The target is a SET domain-containing protein from Gammaproteobacteria.

Target sequence: MSEHYLRDDLVEVRNSEVHGRGLFASRDIARNTELGQCKVKPAKGSGPYVLWLDDEGEERYRVLCDLRFINHNKRANVAYYDDLTVVALKKIKAGDELFHDYGEEWT

Starting nanobody, numbered sequentially along the chain: EVQLVESGGGVVQPGGSLRLSCAASGFTSYFPRMYWYRQAAGIERELIASISILGYQYYVDSVKGRFTISRDNSENTMYLQMNSLRAEDTGLYYCAARQRRIGPTPSPYYWGQGTLVTVSS

Structure prediction before any mutation:
């Protein structure tokens, strides 16, 4: 659909210790809160901000909105889903950085 | 609770057609990538087609050109149009769904009960 959105009442871009910039909780976020739906365009490569929607990487999209600033960590507190939403996996305290586990192919 | 209900199976002659439906209910967030699997006697269940939320279609070689997968997101229903049916298409056809979490963590499938397709003279 044409619905892209970001809960900018709950998250904001800030400096990250690891990656220059990151996405941070501005308020407490409850488990299972939907944080937004990614604005994307189709992609062919594996460059920055590219999500694989299938296991084989045949369906790929580049994230264009601020949800692209979610950095990698194996101890993730959010996940992207294949409907392009981002959802909290656990409670996230105000001030905490949002992390997603991109997998082992991600440096 | 998530439920997947297949329908449209039956007995047809070689060269015939069938249209299978899978009605989904109980998804609280989104109608996900949908799959058709089939299981012939003595063989493990095999993927034959899938369709993503955005309409990306996948088919195994044995059904390309004969089967068409489609979805109606307003009705939470997936379809499989099967044309030019052959005896080797006989089997139990399962609808499956997975709301895939991107990354290494496995995402479980939901399964229907299956609908039987018999292609015989």

All structures and effects on binding described here are computed, and none has been measured.

## Step 1: R98I

The swap R98I, in the binder's CDR3, scores below the starting design. It trades a positive side chain for a branched hydrophobic one. Neither design has a reliable modelled position on the target, so no contact explains the drop. The start remains the running best.

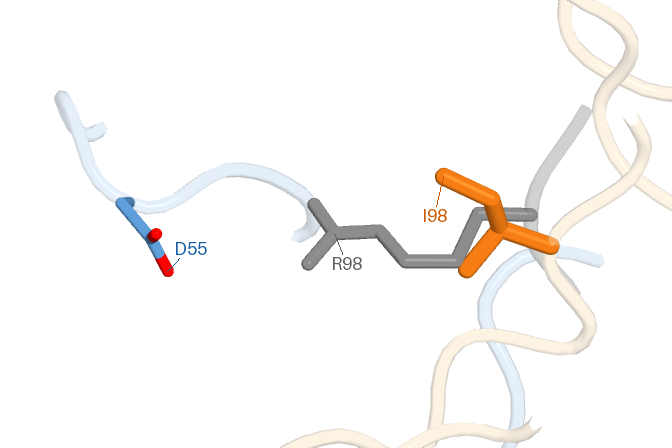
R98I near target D55, with the old side chain gray, the new one orange and the target's residues blue. Each close-up shows one of several predicted models, with close polar atoms joined by dashes; some don't hold up in repeat predictions, and the text doesn't count them.

## Step 2: R33K+S52D

With R33K+S52D, in CDR1 and CDR2 respectively, predicted affinity falls. Lysine keeps the positive charge at 33, while aspartate adds a negative one at 52. The binder's placement stays uncertain, and the effects of the two swaps cannot be separated. Both are dropped.

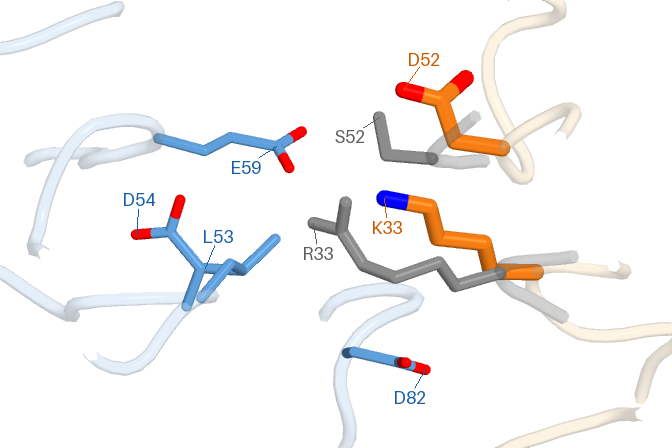
R33K+S52D with target L53, D54, E59 and D82.

## Step 3: Y30N+Q99V

Y30N+Q99V changes CDR1 and CDR3 together, and computed binding goes down. An aromatic ring gives way to a small amide at 30, and a polar side chain to a hydrophobic one at 99. There are no dependable contacts to interpret, and the starting design stays.

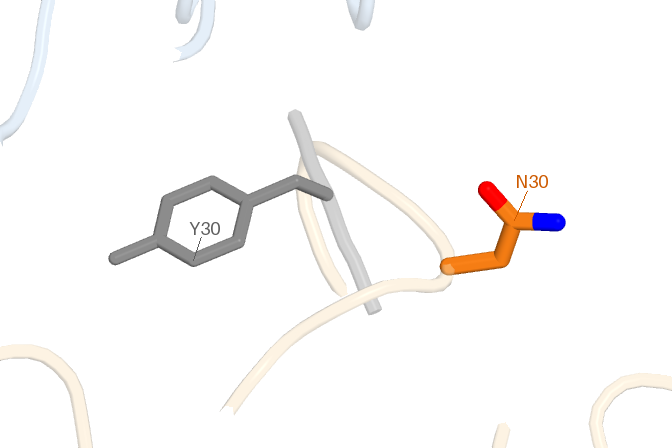
Y30N, with the old binder laid onto the new pose and no target residue close enough to draw.

## Step 4: Q99R

Q99R, in CDR3, is expected to make a stronger binder than the start. The nanobody now takes a well-defined position on the target. Its R99 forms a salt bridge with target D83, hydrogen-bonds to T85 and lies against Y81 and D83.

Arginine offers a long stem for packing and a charged tip that donates hydrogen bonds. That combination plausibly suits a patch where aromatic, acidic and hydroxyl groups meet. This design becomes the running best.

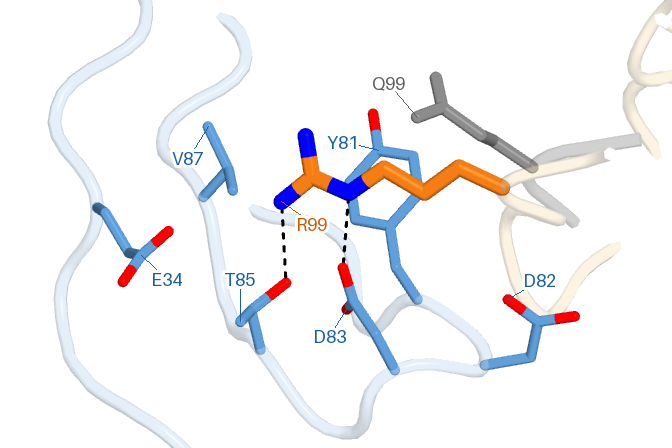
Q99R among target Y81, D82, D83 and T85.

## Step 5: S52N

Predicted affinity falls sharply with S52N in CDR2. In the running best, S52 hydrogen-bonds to target E59, but after the swap the binder cannot be placed reliably. The site may need serine's small hydroxyl, a reading also compatible with step 2. Serine is retained.

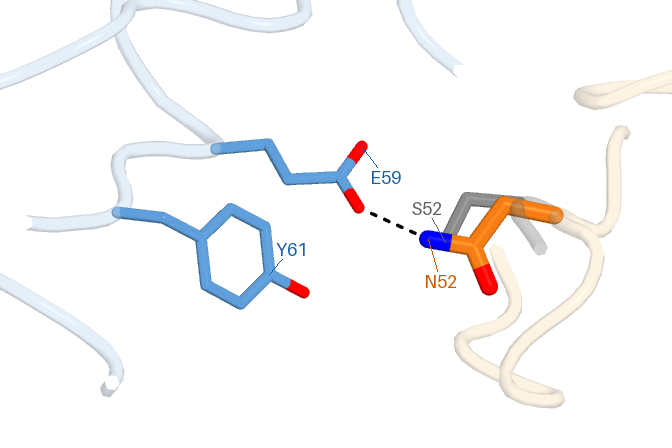
S52N beside target E59 and Y61.

## Step 6: R100K

The CDR3 swap R100K scores above the running best. Both side chains form a salt bridge with target D55, and both residues lie against target D82 and hydrogen-bond to it through their backbone. Lysine gives up arginine's hydrogen bonds to the backbone of target W52 and L53, along with its packing against D54. Nearby, binder I102 exchanges contact with target L51 for contact with D82.

These changes do not clearly explain the gain, though they suggest that arginine's extra hydrogen bonds are dispensable. K100 is carried forward.

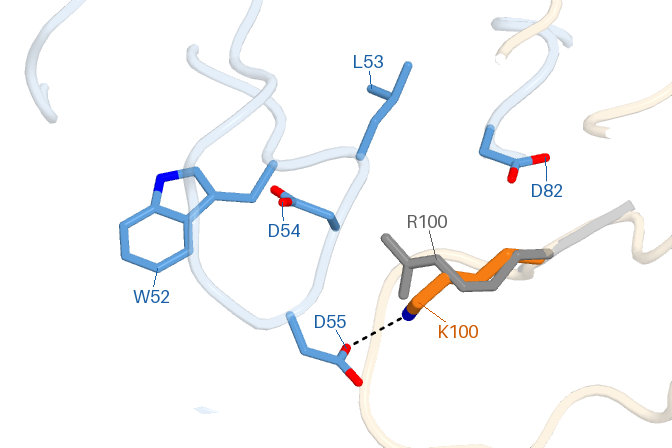
R100K with target W52, L53, D54, D55 and D82.

## Step 7: F31R+L54Q

With F31R+L54Q, in CDR1 and CDR2, computed binding goes up by a large margin. F31 has no consistent partner, and R31 only grazes target D83. Q54 rests against target Y61 and L84, as leucine does before it. Elsewhere, binder Y58 gains packing against target E56 and E58, while binder Y30 loses its packing against D83.

Added positive charge may suit this acidic surface, and the new Y58 contacts may help, but neither swap can be credited alone. Both enter the running best.

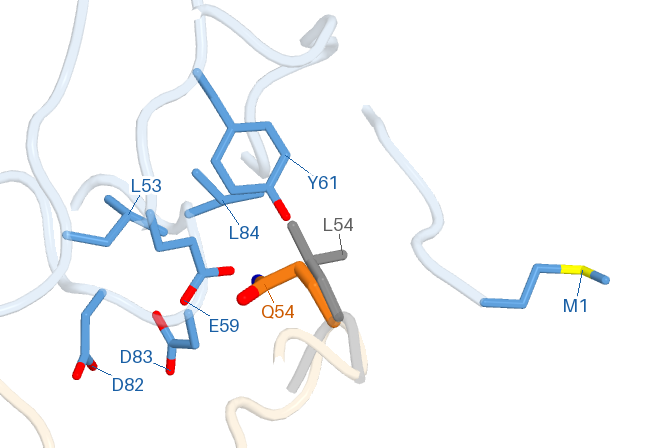
L54Q with target E59, Y61, D83 and L84 among its neighbours.

## Step 8: Y109L

Y109L, in CDR3, is expected to give a weaker binder. Y109 only brushes target D55, and leucine makes no lasting contact. The salt bridge from binder R98 to target D55 also disappears, as does the packing of binder Y58 against target E56. The tyrosine may therefore act indirectly, by supporting other interface residues, and it stays.

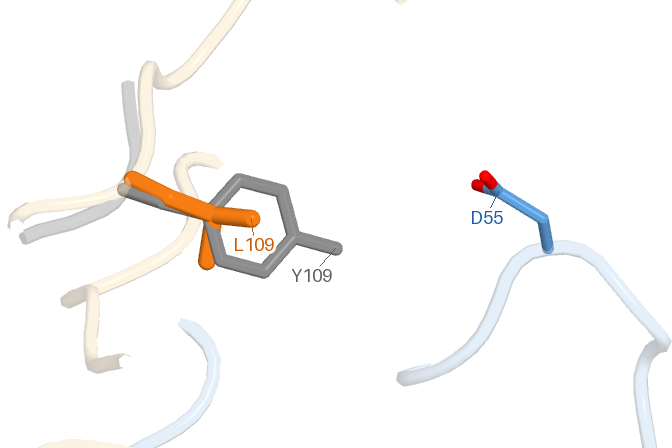
Y109L near target D55.

## Step 9: Q54G+K100R

The pair Q54G+K100R, in CDR2 and CDR3, scores far below the running best. Glycine removes the side chain that meets target Y61 and L84, while arginine replaces the lysine paired with target D55. The modelled complex becomes too uncertain to read new contacts.

R100 supports a defined complex before step 6, which casts suspicion on the flexible glycine, but this step does not isolate it. Neither swap is kept.

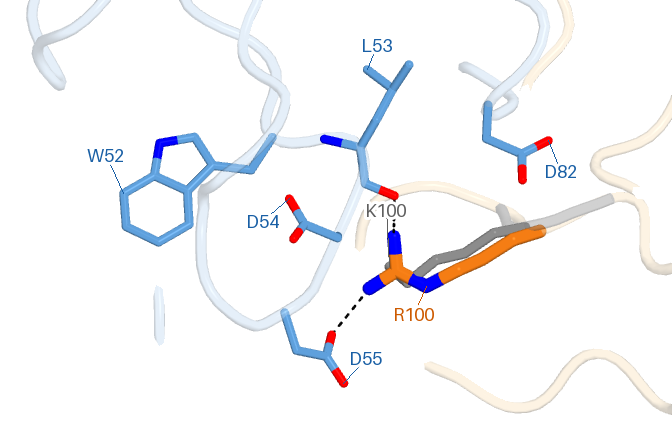
K100R with target W52, L53, D54, D55 and D82.

## Step 10: I102R

After I102R in CDR3, predicted affinity falls steeply. I102 nestles against target L53, Y80, Y81 and D82, and its backbone hydrogen-bonds to that of Y80. With arginine, the binder has no clear placement. A long, charged side chain probably fits poorly among the leucine and tyrosines, even with an aspartate nearby. The running best keeps isoleucine.

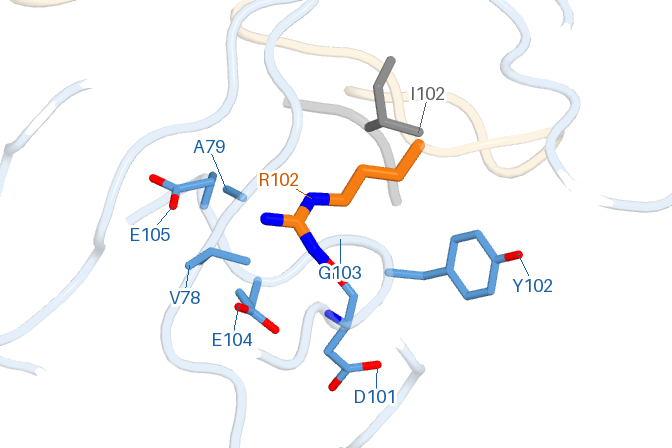
I102R with target A79, D101, Y102, E104 and E105.

## Step 11: K100F

Computed binding goes down markedly with K100F in CDR3. Phenylalanine preserves the backbone hydrogen bonds and packing with target D82, but it cannot form the salt bridge to D55. Binder Q54 gains a hydrogen bond to the backbone of target D82, binder I102 moves its packing from target D82 to L51, and binder Y58 loses target E56.

Lysine and arginine both pair with D55, so the missing charge is a likely cause. K100 stays.

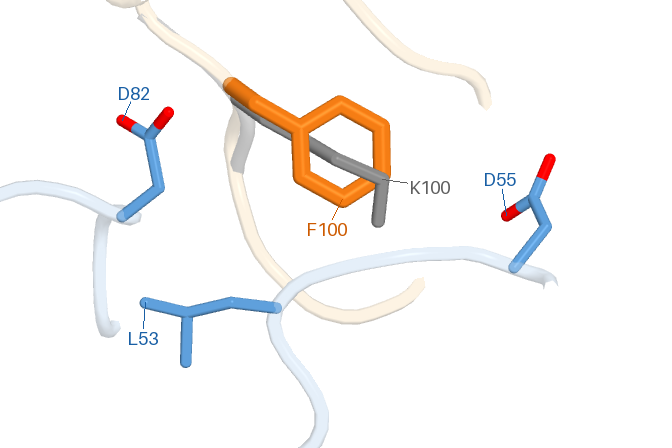
K100F beside target L53, D55 and D82.

## Step 12: Y30P

The design with Y30P in CDR1 is expected to be a much weaker binder. Y30 makes only glancing contact with target D83, and proline has no stable partner. So small a change in contacts does not explain the result. Proline restricts the backbone and might distort the loop. The swap is discarded.

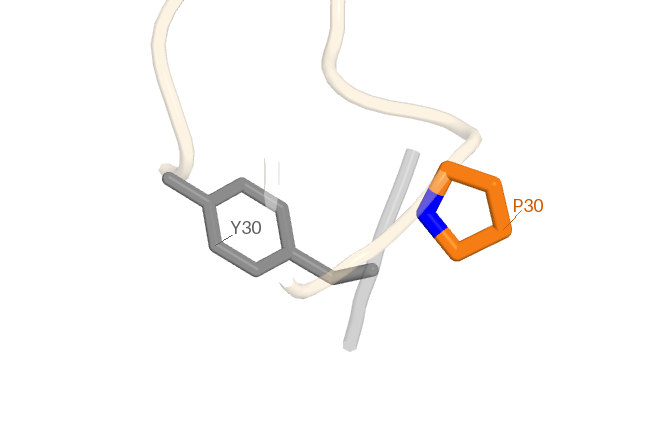
Y30P, with the old binder overlaid on the new pose and no target residue near enough to show.

## Step 13: Y56P

Y56P, in CDR2, scores below the running best. Y56 lies along target E58 and E59 and hydrogen-bonds to the E58 backbone, whereas proline keeps only the packing against E59. Binder R33 also loses its salt bridge to target D82, and binder Y58 loses contact with target E56. Proline probably lacks the reach, and has no donor group, to stand in for tyrosine, which is retained.

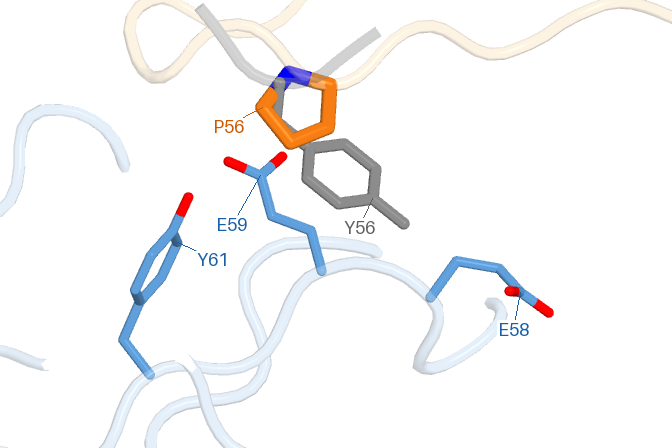
Y56P with target E58, E59 and Y61.

## Step 14: Y56N

With Y56N at the same CDR2 position, predicted affinity falls a long way. Asparagine hydrogen-bonds to target E59 and Y61 and still lies against E59, but the contacts with target E58 vanish. Binder Y58 also comes away from target E56 and E58. The new hydrogen bonds apparently do not make up for the lost aromatic packing and backbone bond. The running best is unchanged.

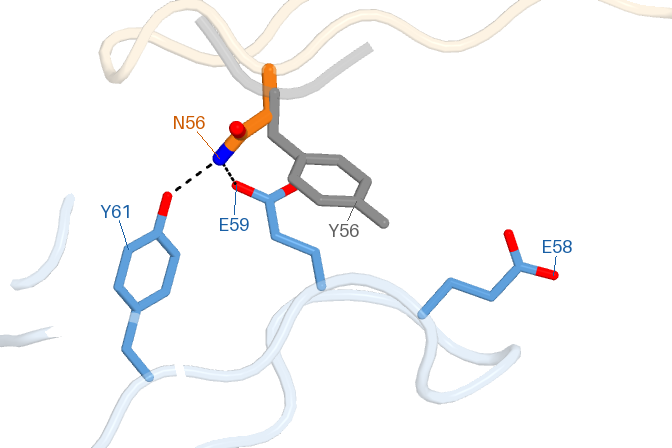
Y56N beside target E58, E59 and Y61.

## Step 15: Q54S

When CDR2 carries Q54S, computed binding goes down. Glutamine reaches target Y61 and L84, while serine holds no steady contact. Its neighbours lose contacts too: binder S52 with target E59, binder I53 with target D83, and binder Y56 its packing with target E58.

Leucine and glutamine both pack here, and the serine and glycine designs both fare worse, so side-chain length seems to matter. Q54 stays.

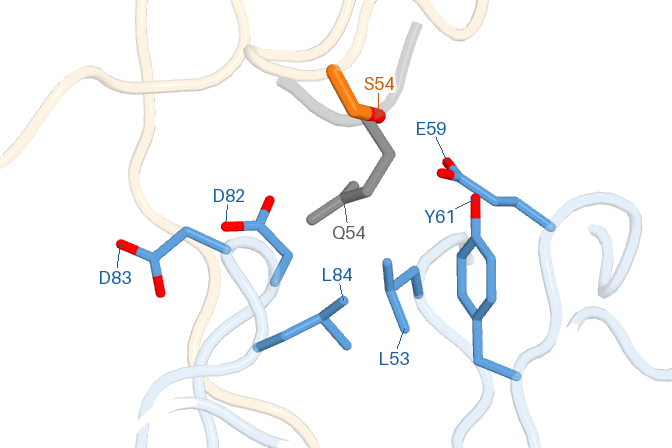
Q54S among target E59, Y61, D83 and L84.

## Step 16: R101I

R101I, in CDR3, scores far below the running best. Isoleucine keeps arginine's contacts with target A79 and Y81 but misses L89. The binder also shifts on the target, so its Y56 loses the hydrogen bond to the target E58 backbone and its Y58 leaves target E56 and E58.

R101 has no salt bridge to lose, which suggests that its reach helps set the binder's orientation. Arginine is kept.

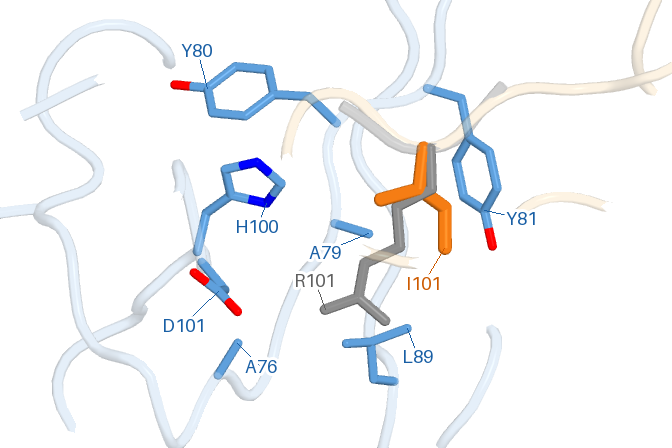
R101I with target A79, Y80, Y81 and L89.

## Step 17: Y56K

The CDR2 swap Y56K is expected to give a far weaker binder. Lysine lies against target E59 without forming a salt bridge, and it loses tyrosine's packing and hydrogen bond with target E58. Binder Y58 loses that glutamate as well. All three replacements at 56 give up target E58, so tyrosine's shape and hydroxyl probably matter more here than a complementary charge. The swap is dropped.

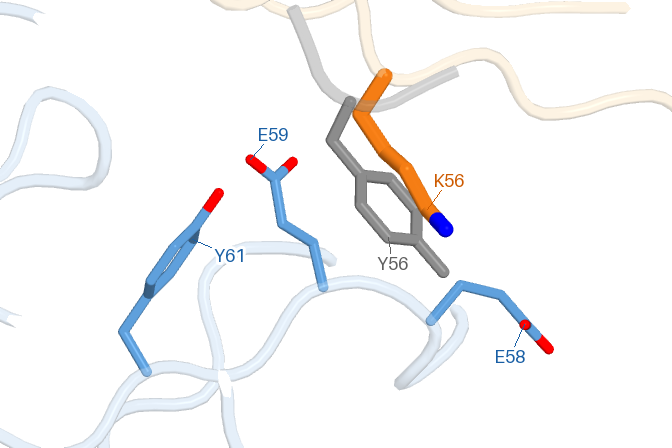
Y56K near target E58, E59 and Y61.

## The final design

The overall best is the design from step 7, carrying F31R+L54Q+Q99R+R100K. Its predicted affinity is far above that of the start, and its interface is modelled with confidence.

Final sequence: EVQLVESGGGVVQPGGSLRLSCAASGFTSYRPRMYWYRQAAGIERELIASISIQGYQYYVDSVKGRFTISRDNSENTMYLQMNSLRAEDTGLYYCAARRKRIGPTPSPYYWGQGTLVTVSS

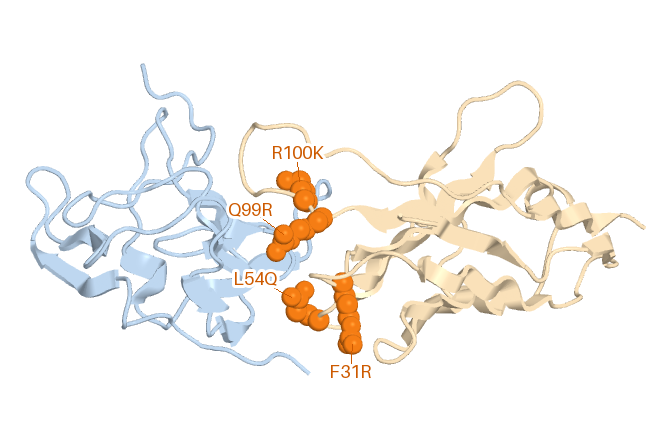
The whole final complex, with the target pale blue, the binder pale orange and the side chains that differ from the start as orange spheres.

## What this target wants from a binder

The predictions favor a positively charged CDR3 that meets the target's acidic loops. Binder R98 and K100 pair with target D55, and binder R99 pairs with target D83. Arginine at 99 and lysine at 100 each improve the prediction as single swaps. Next to them, the favored residues are a long arginine at 101, reaching target A79, Y81 and L89, and a hydrophobic isoleucine at 102, against target L53, Y80 and Y81. Backbone hydrogen bonds tie this stretch to target D82 and Y80, and binder P104 rests on target D101 and G103.

In CDR2, the predictions favor a small hydroxyl at 52 for target E59, a side chain at 54 long enough to reach target Y61 and L84, and tyrosine at 56 along target E58 and E59. Binder I53 and Y58 add packing, while R33 in CDR1 forms salt bridges with target E59 and D82. The swaps F31R and L54Q are supported as a pair.

The predictions disfavor removing the charge at binder position 100, shortening 54 or 101, putting asparagine at 52 and replacing Y56. They also argue for care with binder Y30 and Y109, despite how little these touch the target. Although the surface is acidic, positive charge is favored only in particular places: at binder positions 56 and 102, it sharply lowers predicted affinity.